Biochemist: The target is a bacterial PaaI family thioesterase, with this sequence: MNTTPLQDRLPKDSGGRICFGCGADNHRGLRIKSHMEGDECVCRFTPEEHHAAFPNILNGGIIATIMDCHAIWTSVGARHRTLGYDDTGESRTMFVTKKMTVEFLKPTPMGTELEVRARVVETRGKSSRVIVELRAKDGITARAEVTAVRVED

The starting minibinder is: NLLDMGFKMTITYYISDDTGREDAVVAFVKPSEGLAIEVDTENQGDGLHNLKAEVYRRGRMLHKKRASGIIRTEEDLIRIAMKLASEAFEEASQ

The predicted pose of the binder on its target:
């Protein structure tokens, strides 16, 4: 189902719209877009030349930023599904990162579209544990585990 | 009664990382209207719980309301959560 990206559903006055990784209004940021697909959340991202660590290799900090932000939005999307509304208008649901562990499994190539998939694997009150995988043509190049905590806006 | 109005109720139990005690989330959801009311507990020990209801429409929180009560059974939890959720929902409609 084609839906509005989760990031675009933030109210126009939300402070979350300026994030470097995912802020819809940060024109100098990465502006990733996340969509729920069943129990998974998906983001597709094509690196630009200035995101490099080495020739043709994506910077690990950019990878971490994408996985962090995407995990937060996965938590938002999963909460929407739990509460029974998937394609609503504005959303003020907010999560923050408490902990992130990233494993860099192999070099991530530049110049091609990458796919980031995430899902919530455990919820304990306001705390969610999210598993994230970054996929390139030759398979998974990074994994992350994120603890996201729901906060009042 | 929220069930009579078409809301579906779910209960999720968990052990709080902060206290080590059992807490619950009781959710009343009516997806056709984008409505949700979520009641969270904070177990204080000896049966005493603090509760917070949050009323949502299409992802926007409209209202929140707090209460406390004694919860020793699931029947206690449902009764108290339903009362708080109903009150919060009525107040959100004003």

Structural biologist: The structures and the changes in binding all come from computation, and none is measured.

Biochemist: The first step changes the binder's D to N at position 40. What happens?

Structural biologist: Predicted binding is essentially unchanged. On the binder's third strand, D40 only grazes the target's R150, and N40 only grazes its G125, so the charge seems to contribute little. The starting design remains the running best.

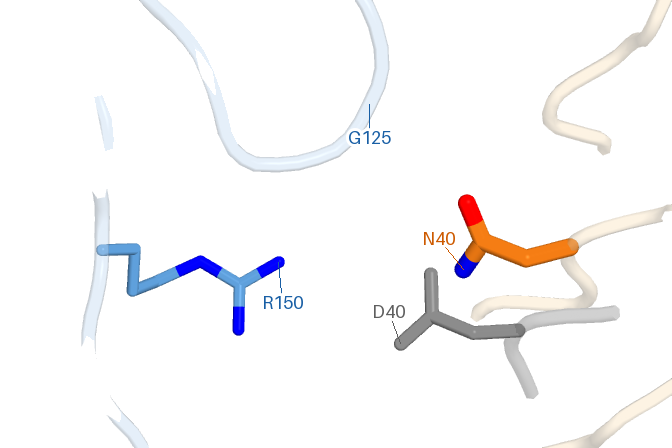
D to N at position 40 near target G125 and R150, with the old side chain gray, the new one orange and target residues blue. These views use one predicted model apiece and draw its polar contacts as dashes; the discussion ignores those that don't recur across predictions.

Biochemist: What about D to A at position 17 with R to V at position 58?

Structural biologist: That is expected to be a weaker binder, and it is dropped. Both are loop positions: D17 forms a salt bridge with target R124, while R58 brushes target Y85, G89 and E90. Alanine cannot keep that bridge, a plausible cost, but the variant has no reliable placement and either change could be responsible.

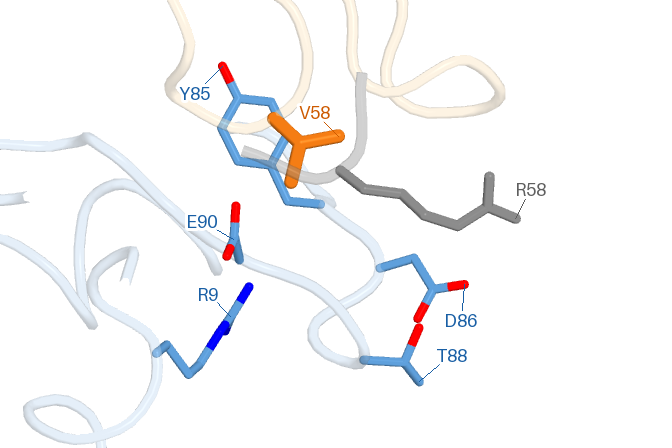
R to V at position 58, with target R9, Y85, D86, T88 and E90.

Biochemist: And D to E at position 17 with R to K at position 58?

Structural biologist: Predicted binding stays about level. Both charges are conserved. E17 trades target R124 for a salt bridge with target K98, and K58 rests against target Y85 with a backbone hydrogen bond. The new contacts bring no net gain, so neither change is kept.

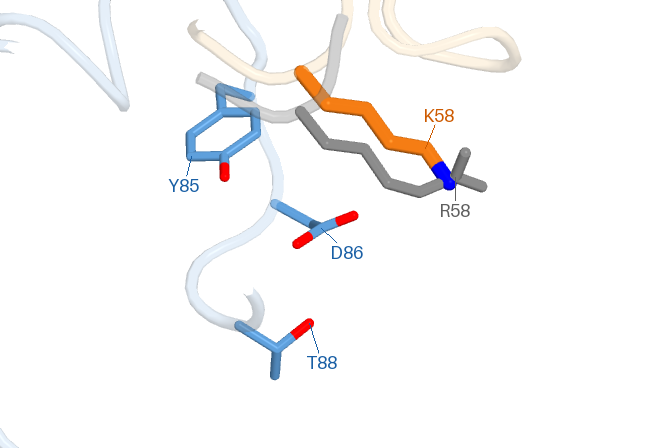
R to K at position 58, with target Y85, D86 and T88.

Biochemist: On the fourth strand, how do K to R at position 52 and E to I at position 54 fare?

Structural biologist: They leave predicted binding much as it is. R52 keeps the salt bridge to target E152 and no longer crowds the positive target K126. I54 gives up a bridge to target R150 but also removes an acid near E152, and binder K64 loses its bridge to E152. Gains and losses may cancel, and the starting design stays.

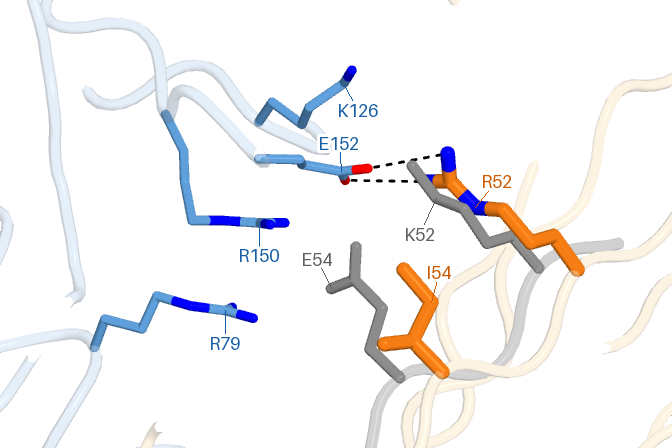
K to R at position 52 and E to I at position 54, with target R79, K126, R150 and E152.

Biochemist: Next come D to E at position 17, R to N at position 58 and M to N at position 61.

Structural biologist: Again, predicted binding hardly moves, and nothing is kept. E17 now only skims target K98 and R124, N58 skims the target loop around Y85, and N61 comes just within reach of target D153, where methionine has no steady contact. Binder E54 also loses its bridge to target R150, so neither that bridge nor the one from position 17 looks indispensable.

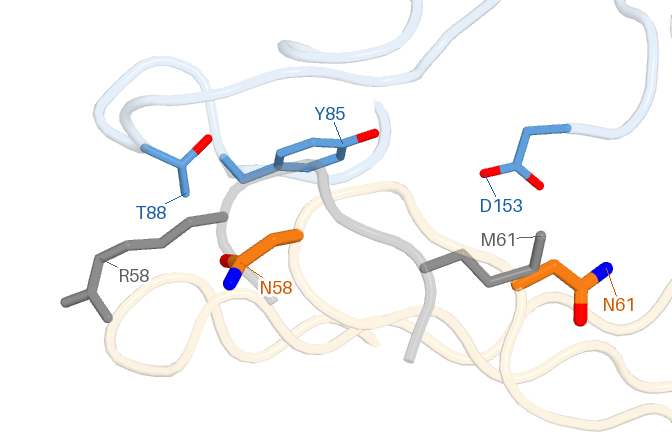
R to N at position 58 and M to N at position 61, with target Y85, T88 and D153.

Biochemist: What of V to F at position 29, Y to K at position 56 and R to G at position 66?

Structural biologist: This variant is predicted to bind more weakly and is set aside. V29 lies against target L83, Y56 lightly meets target R79, Y85 and R150, and R66 has no steady partner. Phenylalanine might crowd L83, lysine might repel the arginines, and glycine might loosen the fifth strand. Without a dependable modelled complex, these remain guesses.

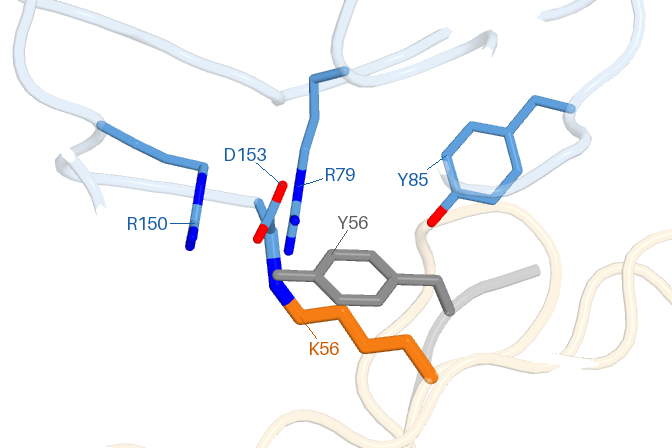
Y to K at position 56, with target R79, Y85, R150 and D153.

Biochemist: Then D to R at position 40, R to Y at position 58 and R to L at position 66?

Structural biologist: Predicted binding is reduced, so the starting design still stands. The original side chains have at most glancing contacts, and the variant cannot be placed with confidence. R40 could put positive charge near target R150, but the contacts do not settle the cause.

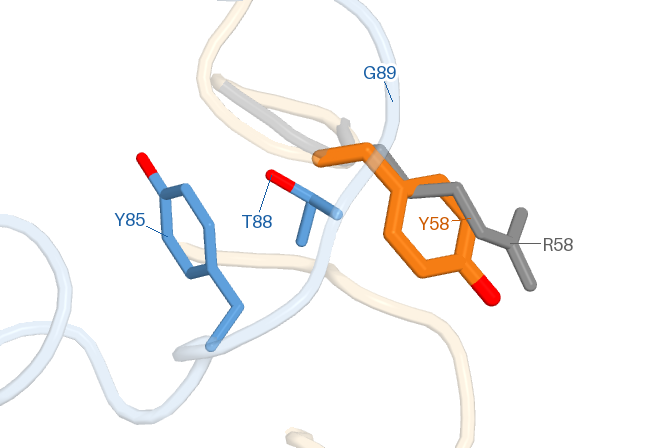
R to Y at position 58, overlaid on the earlier design's pose, with target Y85, T88 and G89.

Biochemist: How about A to R at position 36, D to F at position 40 and F to L at position 89?

Structural biologist: Predicted binding is greatly improved, and this becomes the running best. F40 settles against target G125 and K126; a glycine leaves backbone exposed and a lysine has a long hydrocarbon stem, both suitable surfaces for a ring. R36 contacts target L83, as alanine does, and L89 in the binder's helix has no steady contact. The binder also shifts: its D18 gains a bridge to target K98 and its E54 one to target R79, while its E38 loses target R150. This step alone cannot apportion the credit.

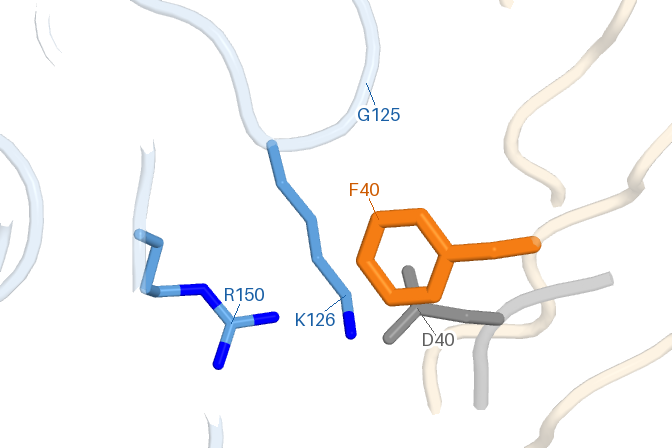
D to F at position 40, with target G125, K126 and R150.

Biochemist: What does K to E at position 52 do?

Structural biologist: The design is predicted to bind more tightly, and the change is carried forward. K52 bridges to target E152 but sits beside target K126. Glutamate turns that repulsion into a salt bridge with K126, the likely source of the gain. Binder Y56 also gains contact and a hydrogen bond with target D153, although binder E54 now lies near that same acid.

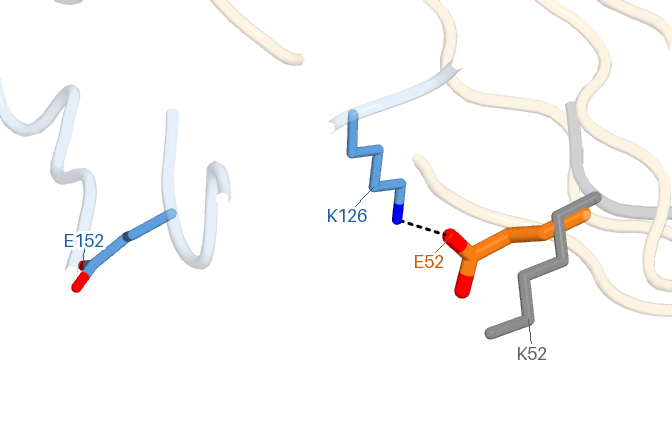
K to E at position 52, with target K126 and E152.

Biochemist: And E to R at position 38 with R to T at position 60?

Structural biologist: Expect a far weaker binder, which is discarded. E38 bridges to target R79, while R60 leans on target Y85 and hydrogen-bonds to the backbone of target E90. No trustworthy arrangement emerges for the variant. Arginine would probably repel R79 and threonine may be too short to reach that loop, but their effects cannot be separated.

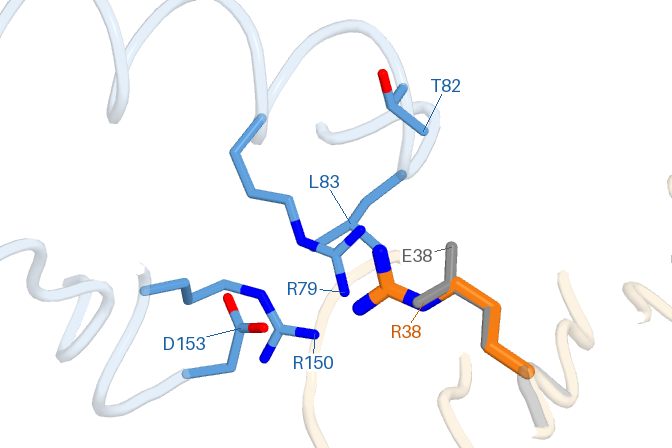
E to R at position 38, overlaid on the earlier design's pose, with target R79, T82, L83, R150 and D153.

Biochemist: What about E to D at position 38 with R to M at position 58?

Structural biologist: Predicted binding falls, so the running best holds. D38 still bridges to target R79, and M58 brushes target Y85 just as arginine does. The contacts do not explain the loss.

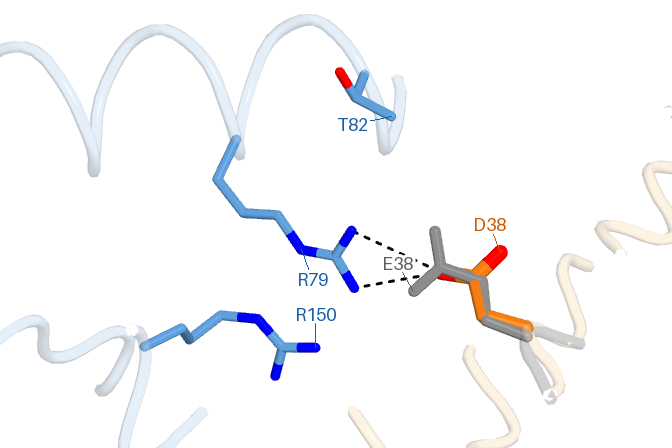
E to D at position 38, with target R79, T82 and R150.

Biochemist: Now M to E at position 5?

Structural biologist: There is no real difference in predicted binding, and methionine stays. Neither side chain in this binder loop holds a target contact. Binder E54 loses its bridge to target R79, apparently at little cost.

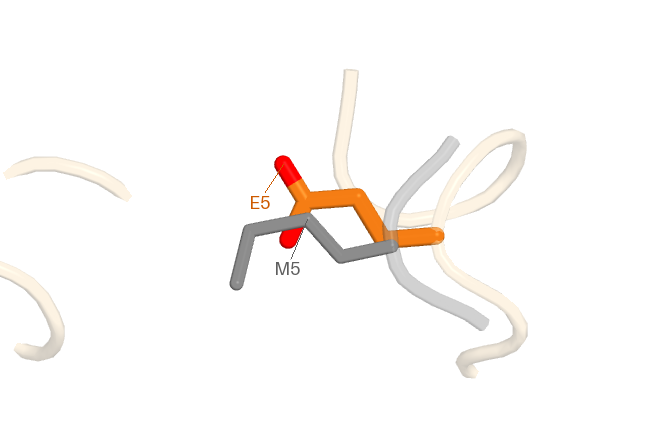
M to E at position 5, with no target residue close enough to draw.

Biochemist: And M to L at position 5 with F to D at position 40?

Structural biologist: Predicted binding is sharply reduced, and both are rejected. D40 only grazes target G125 and K126, where the ring sits snugly. Binder E54 loses its bridge to target R79, and binder R60 no longer lies against target Y85. Position 5 still has no contact and tolerates glutamate, so losing F40 is the probable cause.

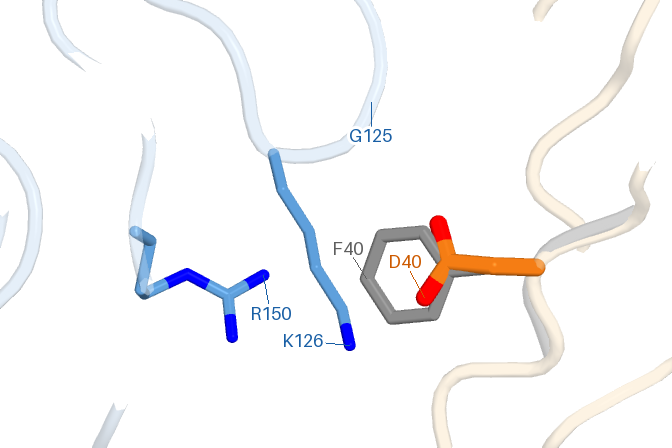
F to D at position 40, with target G125, K126 and R150.

Biochemist: What follows from T to D at position 12 and Y to H at position 56?

Structural biologist: This is expected to be a stronger binder and takes over as the running best. On the first strand, D12 just reaches target T123, where threonine has no steady contact. H56 keeps tyrosine's contacts with target L83 and D153, including the hydrogen bond to D153, but loses one to target R79. The smaller ring may fit better, though the contacts do not show which change helps.

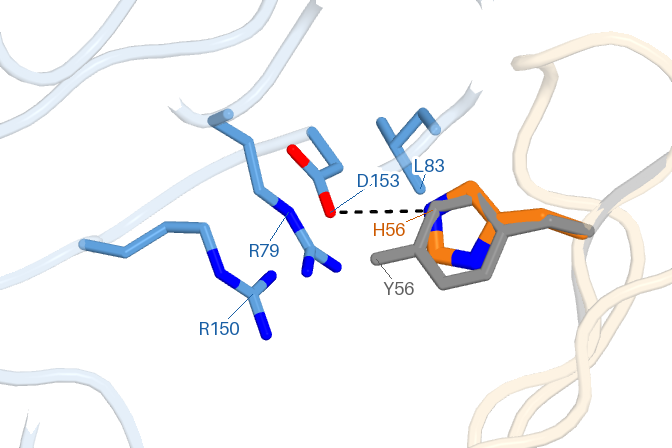
Y to H at position 56, with target R79, L83, R150 and D153.

Biochemist: Then R to N at position 36 and H to W at position 56?

Structural biologist: The pair is predicted to bind more weakly and is not kept. N36 removes a positive charge near target R79, lies against target L83 and hydrogen-bonds to its backbone. W56 retains L83 but loses target D153. Binder K64 gains a bridge to target E152, while binder E54 loses its bridge to R79 and its unfavorable approach to D153, and binder R60 its hydrogen bond to target Y85. Tryptophan's bulk may be the problem, but it is not tested alone.

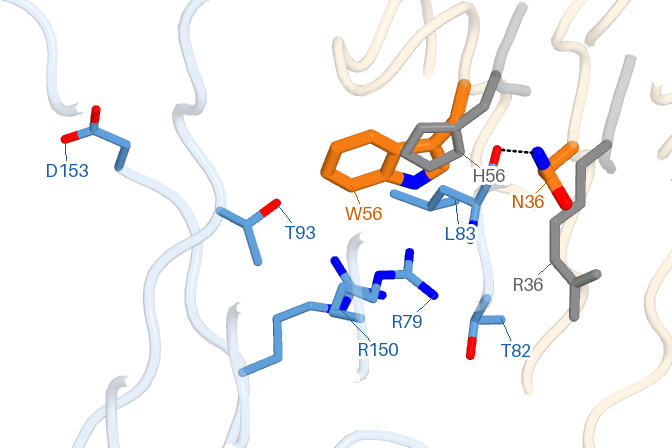
R to N at position 36 and H to W at position 56, with target R79, T82, L83, T93, R150 and D153.

Biochemist: Which design is best overall?

Structural biologist: The one carrying D12, R36, F40, E52, H56 and L89. It has a confidently modelled interface and is predicted to bind far more tightly than the start: NLLDMGFKMTIDYYISDDTGREDAVVAFVKPSEGLRIEVFTENQGDGLHNLEAEVHRRGRMLHKKRASGIIRTEEDLIRIAMKLASEALEEASQ

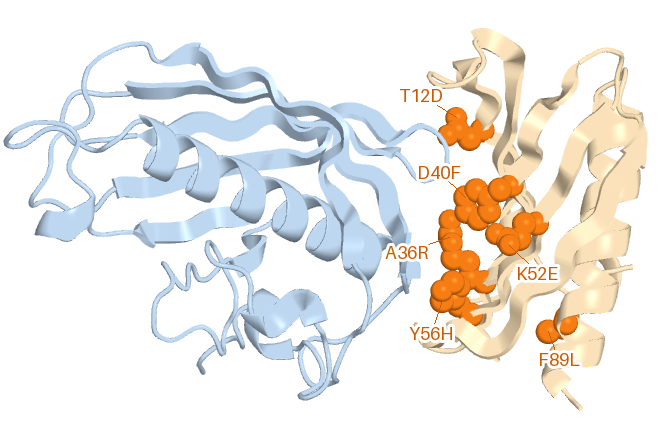
The whole final complex, with the target pale blue, the binder pale orange and side chains that differ from the start as orange spheres.

Biochemist: So what does this target want from a binder?

Structural biologist: The predictions favor acidic side chains facing its basic residues, plus a few well-placed rings. The best-supported choices are binder F40 against target G125 and K126, and binder E52 paired with K126. Binder E38 bridges to target R79, and binder E54 to R79, K126 and R150, while binder D17 and D18 meet target R124 and K98, though some of these bridges appear dispensable. Binder Y14 covers target R124 and G125, the compact polar ring of binder H56 spans target L83 and D153, and the long binder R60 reaches target Y85 and E90.

The predictions argue against aspartate at binder position 40 and lysine at 52. More tentatively, since these changes never come alone, they disfavor reversing or shortening the acid at 38, shortening the arginine at 60, and lysine or tryptophan at 56.